# Designing a minibinder against a YceI-like protein

The target is a lipid/polyisoprenoid-binding YceI-like domain-containing protein from leotiomyceta.

Target sequence: MSGFPTLEPALTAQITFDPPVIIGNVNSGSQLSIALINSGTLKSEPDFSPAVDAKVEFGTDHFNLTQDLKYCTIDVKAALKNVDGATISYAYKGHIEVTPELGLILGESPSAKTTDFGHVFTHVTFETGAHHLKSLETGRFVGASRFVIEGGNGPVIEMKISKIVKG

Starting binder: NELPDLLLRYFELRQRLYALEAKIKNGKANGKDIEEAPEVKEELEEVFEEFEELVEEEEEEEEGDDEDEKKKRKR

Predicted starting complex, target first:
Amino acid sequence: MSGFPTLEPALTAQITFDPPVIIGNVNSGSQLSIALINSGTLKSEPDFSPAVDAKVEFGTDHFNLTQDLKYCTIDVKAALKNVDGATISYAYKGHIEVTPELGLILGESPSAKTTDFGHVFTHVTFETGAHHLKSLETGRFVGASRFVIEGGNGPVIEMKISKIVKG
Amino acid sequence: NELPDLLLRYFELRQRLYALEAKIKNGKANGKDIEEAPEVKEELEEVFEEFEELVEEEEEEEEGDDEDEKKKRKR
Repeated sequence: MSGFPTLEPALTAQITFDPPVIIGNVNSGSQLSIALINSGTLKSEPDFSPAVDAKVEFGTDHFNLTQDLKYCTIDVKAALKNVDGATISYAYKGHIEVTPELGLILGESPSAKTTDFGHVFTHVTFETGAHHLKSLETGRFVGASRFVIEGGNGPVIEMKISKIVKG
Repeated sequence: NELPDLLLRYFELRQRLYALEAKIKNGKANGKDIEEAPEVKEELEEVFEEFEELVEEEEEEEEGDDEDEKKKRKR
């Protein structure tokens, strides 16, 4: 209907995490843990401007289970370096639907499988001092993620990031 | 019994194991701590078996995707 925005495919992120530091029950949730990003990439979709091809320099996730036990929450902040040396602050917050598949993923069970999109949604923000990337700061972005399992490797979080645009 | 309670159980066991492993690494673990660590790991395996059972139940519902199954999914 009139006034509803649409989504333009913008960027894809792929991120892995180190084992977390366990904090436990806190005011903000029943089970907080904090992990460093092990590796990550952020790449623009072919038709999206500005072009981005960046790697994570460092970052963290504050992962929590809500007190009502209905959702897990994620809160990620990362510093990225683009291939041309420009630097980007990449941050997102979101919810993960609690599913049995999530349990297998978190435990790195041999039975864990690549999940479908539809269970993890985020709002995404970018900041940068680079002039040619400045439009990333003014855009409004949302993400949808899944967990990708490939062979004996731990899970990769894949996020499809879309720009909110006029409907 | 419920999925949220199972996930909480996983986190509690993970927290307990994290504490036990820290004691062992720091040379602060006593005999009970050393015996408890593998017991917690076994409990974690049991939790993962329950997650696997729930995944299998979901897959059966998806494979049996007839009109009765669709009606159940809407509830």

All structures and shifts in binding described here come from computation, not experiment.

## The middle of helix 1 and its surroundings

The first step makes the change Q15V in the binder, and computed binding goes down. Gln15, in helix 1, lies against target Ile22 and hydrogen-bonds to target Gln31. Valine still touches Ile22 but cannot form that bond and is less suited to a helix; either could explain the drop. The starting design remains the parent, the best design so far, on which each step builds.

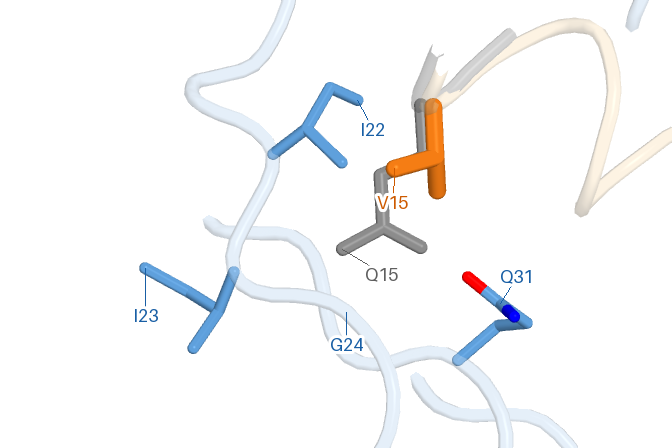
Q15V near target Ile22 and Gln31, with the old side chain gray, the new one orange and target residues blue. Dashes in these pictures mark polar contacts in a single prediction; the description keeps to bonds found in a majority of the models.

With E12Y and E59D together, the design scores below the parent. Binder Glu12 only grazes target Gln31, while Glu59, in helix 2, forms a salt bridge with target Lys113. The shorter aspartate might not reach, but the variant cannot be placed reliably, so the cause stays open.

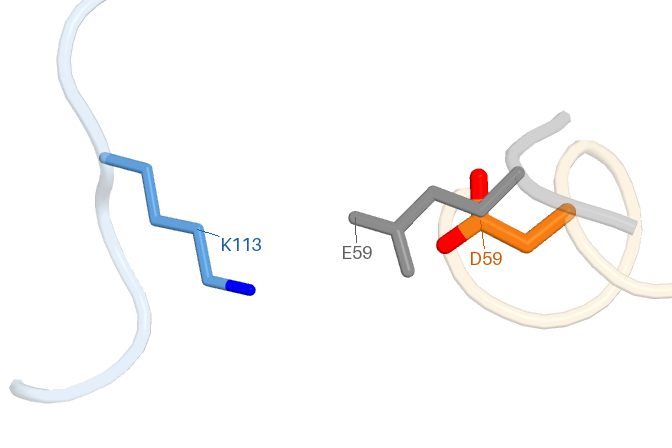
E59D beside target Lys113.

Combining L8M, F11L and R14I sends computed binding sharply down. In the parent, Leu8 meets target Leu69, Arg14 meets target Ile22, and Phe11 nestles among target Gln31, Phe63, Leu65 and Leu106. Removing the ring from this largely hydrophobic patch is a plausible cause, though no dependable model shows the new contacts.

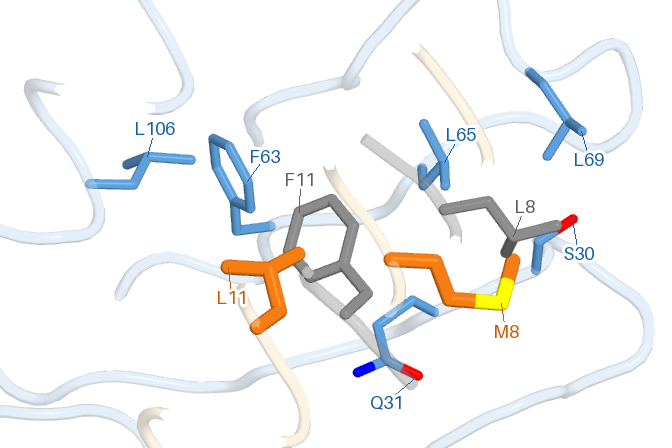
F11L and L8M with target Gln31, Phe63, Leu65, Leu69 and Leu106.

## Around the target helix at Pro100

The next step introduces L7F and K74R, and the modelled interface improves. Binder Leu7 touches only target Val98, whereas phenylalanine also reaches Thr99, Leu102 and Gly103. Binder Phe11 gains contact with target Cys72 as well. Position 74 makes no lasting contact either way, so the ring's broader packing is the likelier cause, although it is not tested alone. Both changes enter the parent.

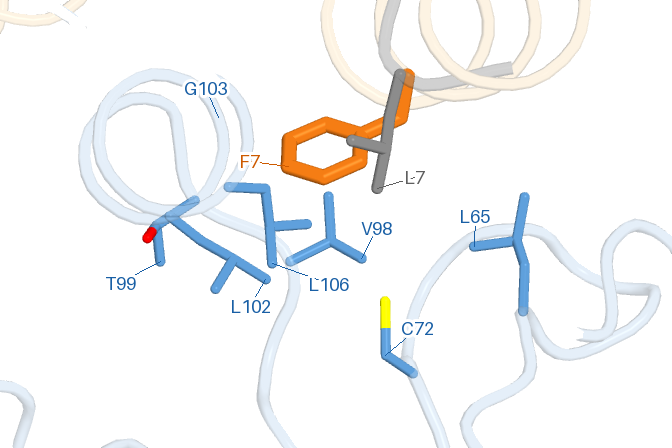
L7F among target Val98, Thr99, Leu102 and Gly103.

Computed binding goes down with L3K and L54I. Binder Leu3 covers target Val98, Thr99 and Pro100, but lysine settles against none of them. At binder position 54, isoleucine meets Pro100 as leucine does. This suggests that a charged side chain at position 3 suits the mostly nonpolar surface poorly.

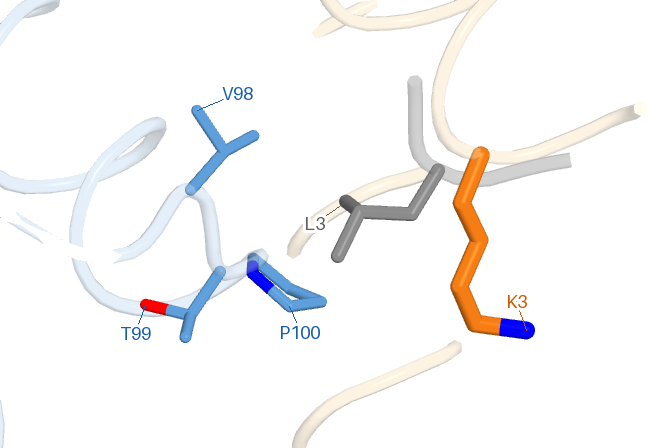
L3K beside target Val98, Thr99 and Pro100.

A variant carrying Q15P, F51L and E58S scores far below the parent and has no trustworthy placement. Proline removes the binder's Gln15 amide and may kink helix 1. In helix 2, leucine replaces a ring resting on target Pro100, Gly103 and Leu104, and serine shortens a side chain touching Pro100. Their effects cannot be separated.

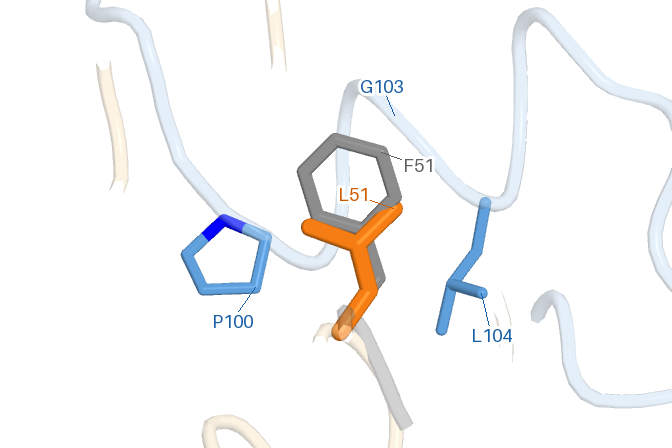
F51L with target Pro100, Gly103 and Leu104.

After L8N, E52A and V55L, the modelled interface deteriorates. Binder Asn8 still meets target Leu69, but Ala52 loses glutamate's hydrogen bond to target Ser111 and hardly reaches Leu104. Binder Leu55 keeps target Glu101 while leaving Pro100, and Phe11 parts from target Leu106. Any of these losses may contribute.

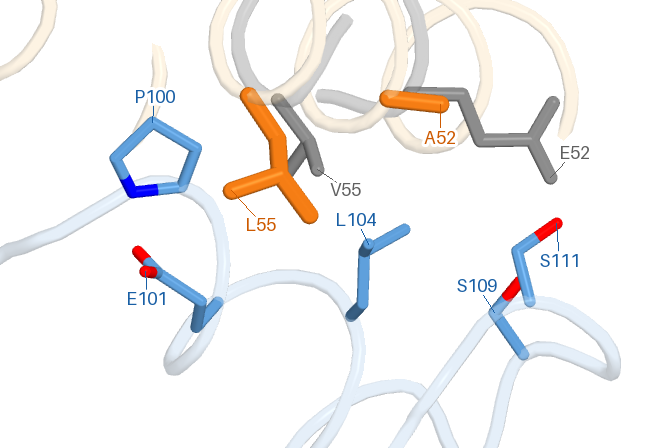
V55L and E52A near target Pro100, Glu101, Leu104 and Ser111.

## The target strands at Ile22 and Gln31

R14N alone brings computed binding down. Binder Arg14 leans on target Ile22, which asparagine only brushes, and binder Phe11 loses target Cys72. Arginine's length probably matters, since its methylene groups offer a packing surface and let it reach across the interface.

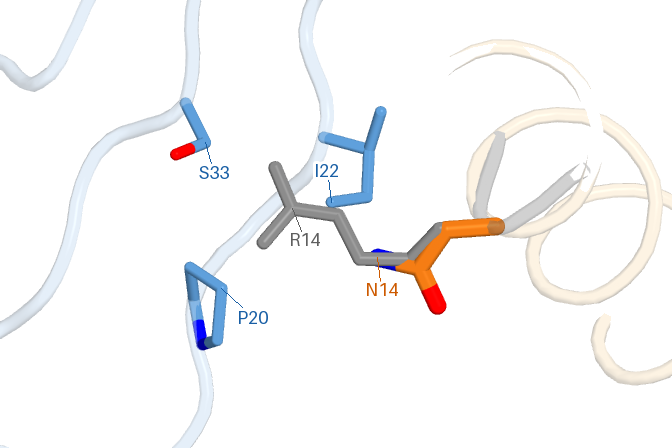
R14N near target Pro20, Ile22 and Ser33.

Q15V returns alongside V55A, and the pair scores below the parent. Binder Val15 again keeps target Ile22 without bonding to Gln31. Binder Ala55 retains target Glu101 but loses Pro100, and Phe11 separates from target Cys72 and Leu106. Because Q15V is already unfavorable alone, the cost of V55A is uncertain.

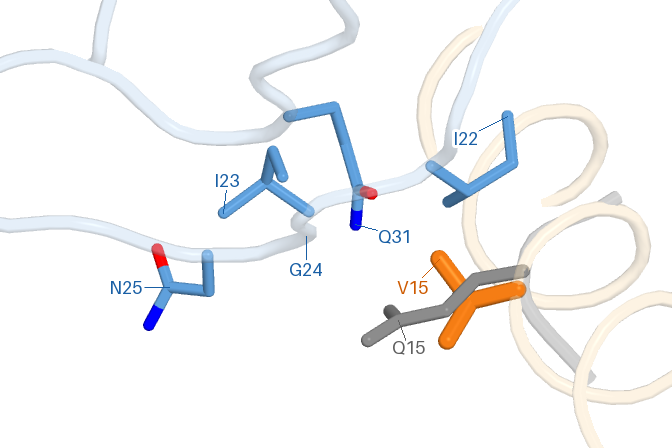
Q15V with target Ile22, Asn25 and Gln31.

The modelled interface deteriorates with Y18S. The binder's Tyr18 spreads over target Val21 and Ile22, whereas serine scarcely reaches Ile22. Binder Phe11 also loses target Cys72. The small polar side chain appears to leave hydrophobic surface uncovered.

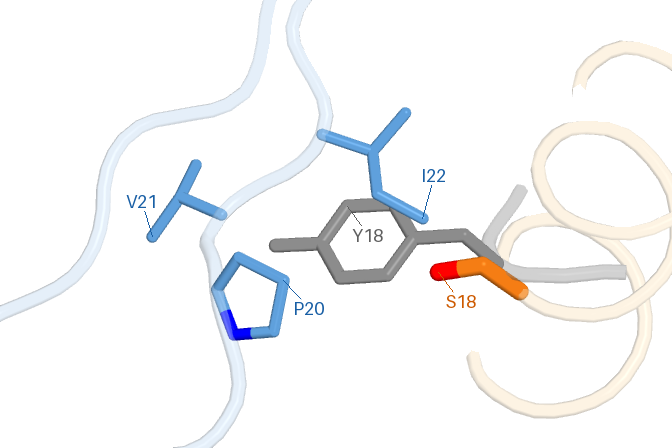
Y18S beside target Pro20, Val21 and Ile22.

When F11Y accompanies Y18S, computed binding goes down steeply. Binder Tyr11 keeps only target Gln31, giving up Phe63, Leu65, Cys72 and Leu106. Binder Ser18 has no stable partner, and Gln15 loses its hydrogen bond. The fall exceeds that of Y18S alone, suggesting that the hydrophobic patch accommodates the added hydroxyl badly.

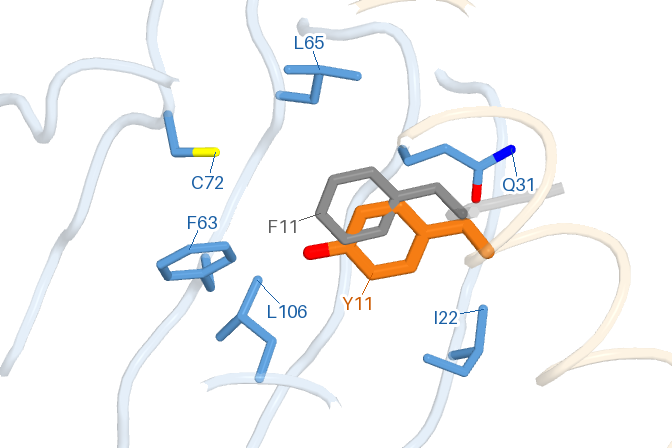
F11Y among target Gln31, Phe63, Leu65, Cys72 and Leu106.

## The target stretch from Val98 to Ser111

Together, L3F, F7E and F48T score far below the parent. The parent's Leu3 and Phe7 cover the surface around target Val98, and its Phe48 rests on target Gly107. Burying a charge at position 7 could be costly, as could removing the ring at 48, but the variant's placement is too uncertain to tell.

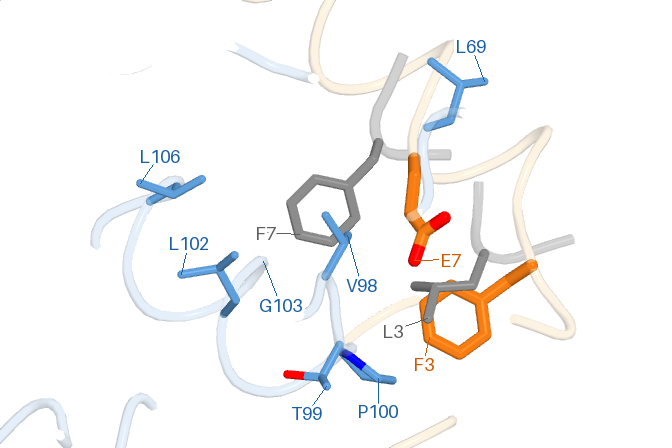
F7E and L3F near target Val98, Thr99, Pro100 and Leu102.

With L3Y, computed binding goes down. Like leucine, tyrosine touches target Val98 and Pro100, but it loses Thr99. Its hydroxyl, or the way that group positions the ring, may fit this surface less well.

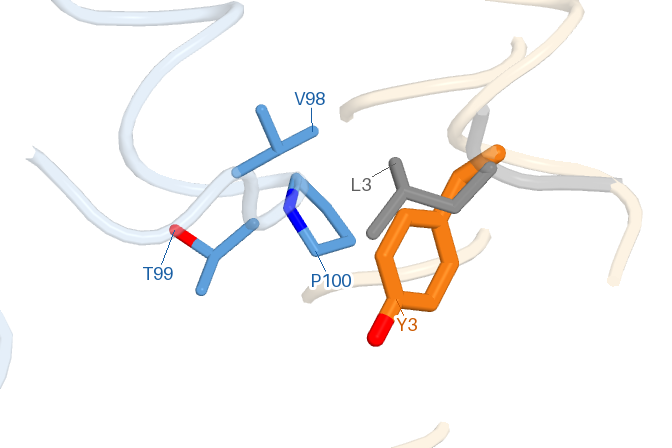
L3Y beside target Val98, Thr99 and Pro100.

D5L with F7N leaves computed binding about level. Binder Asp5 skims target Leu69, and Leu5 finds no steady partner. Asn7 retains only target Val98 from the ring's packing, but hydrogen-bonds to the target backbone at Leu69 and Val98. Meanwhile, binder Pro4 gains target Lys70, and Leu3 loses target Val98 and Thr99. The new bonds may offset the lost packing. Neither change is kept.

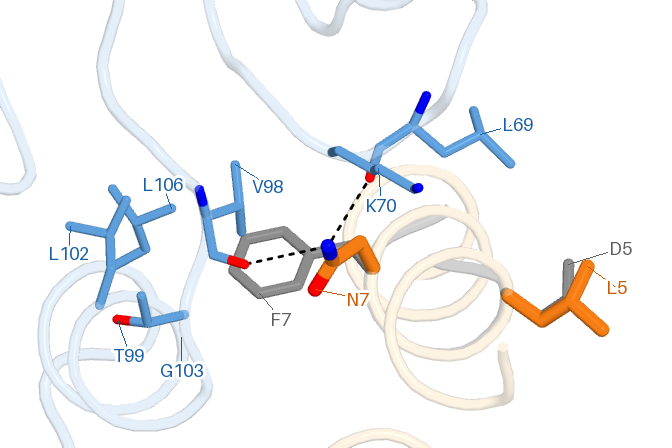
F7N and D5L with target Leu69, Lys70 and Val98.

Under E52N and L54G, the modelled interface deteriorates severely, leaving no reliable bound arrangement. The parent's Glu52 touches target Leu104 and bonds to Ser111, while its Leu54 meets target Pro100. Asparagine may be too short for that bond, and glycine removes a side chain and may loosen helix 2.

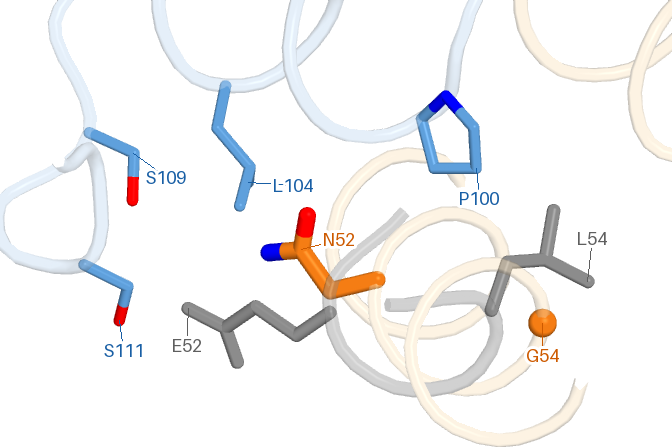
E52N and L54G, laid onto the parent's pose, with target Pro100, Leu104 and Ser111.

## Around target Gln31 and Leu106

Computed binding goes far down with L8A, F11L and F51H. These changes shrink the side chain facing target Leu69, remove the ring beside target Phe63 and put a more polar ring by target Leu104. No new contacts can be assigned with confidence, but a combined loss of hydrophobic packing is plausible.

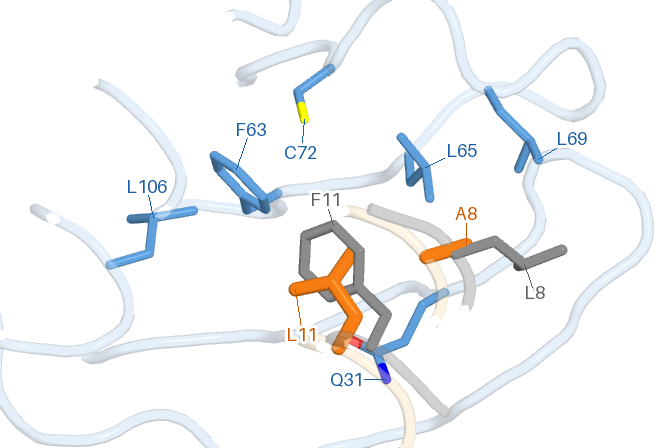
F11L and L8A with target Phe63, Leu65, Leu69 and Leu106.

E12L scores above the parent and is carried forward. Glutamate and leucine alike only graze target Gln31, so the contacts do not explain the gain. Removing a charge at the interface edge, or steadying helix 1, might help.

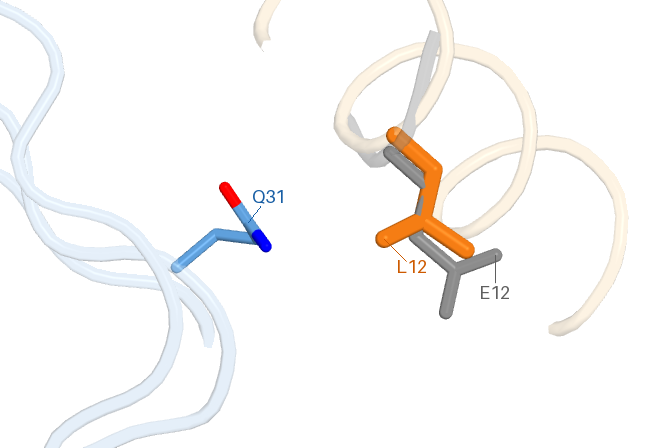
E12L beside target Gln31.

With N1G, L3F and Y10L, computed binding goes up, and all three changes are kept. Binder position 1, in a loop, still has no lasting contact, and Phe3 retains leucine's hold on target Val98, Thr99 and Pro100. Binder Tyr10 touches target Leu106 and Gly107 and bonds to the Leu106 backbone; Leu10 instead rests on target Gly103.

Neighboring binder residues adjust. Phe7 reaches target Leu65, Leu12 settles against target Gln31, and Arg14 trades target Ile22 for a hydrogen bond to the backbone of target Gly107. Phe11 loses target Cys72 and Gln15 loses its bond to Gln31, so neither contact seems indispensable. No single change can be credited.

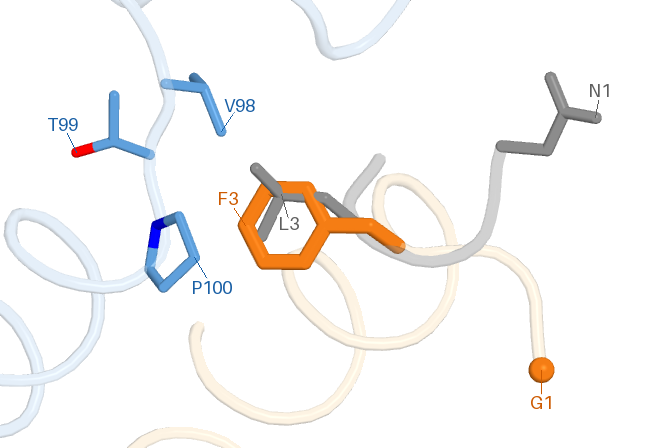
L3F and N1G near target Val98, Thr99 and Pro100.

## The whole interface

The best design carries N1G, L3F, L7F, Y10L, E12L and K74R. It scores far above the start, and its interface is modelled with confidence.

Final binder: GEFPDLFLRLFLLRQRLYALEAKIKNGKANGKDIEEAPEVKEELEEVFEEFEELVEEEEEEEEGDDEDEKKKRRR

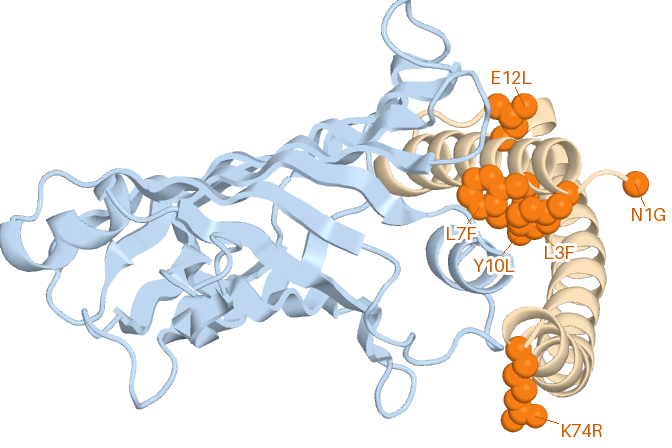
The final complex, with the target pale blue, the binder pale orange and side chains that differ from the start as orange spheres.

The predictions favor a hydrophobic face on binder helix 1: phenylalanine or leucine at position 3 over target Val98 to Pro100, Phe7 between target Leu65 and Gly103, and Phe11 against target Phe63 and Leu106. Leucines at 8, 10 and 12 border these residues. Asparagine that bonds to the target backbone is tolerated at 7, at least alongside D5L.

Farther along, the models prefer side chains with reach. Binder Gln15 meets target Ile22, Arg14 forms a salt bridge with target Glu108, and Tyr18 bonds to Glu108 while covering target Pro19 and Pro20. On helix 2, Phe48, Phe51, Leu54 and Val55 supply nonpolar packing along target Pro100 to Pro110, and Glu52 bonds to target Ser111, although these positions are tested only in combinations.

The predictions disfavor tyrosine at binder positions 3 and 11, shorter side chains at 14 and 18, and valine at 15. Combined changes also argue, less directly, against charges at 3 and 7, losing the rings at 11, 48 and 51, and placing proline or glycine within the contacting helices.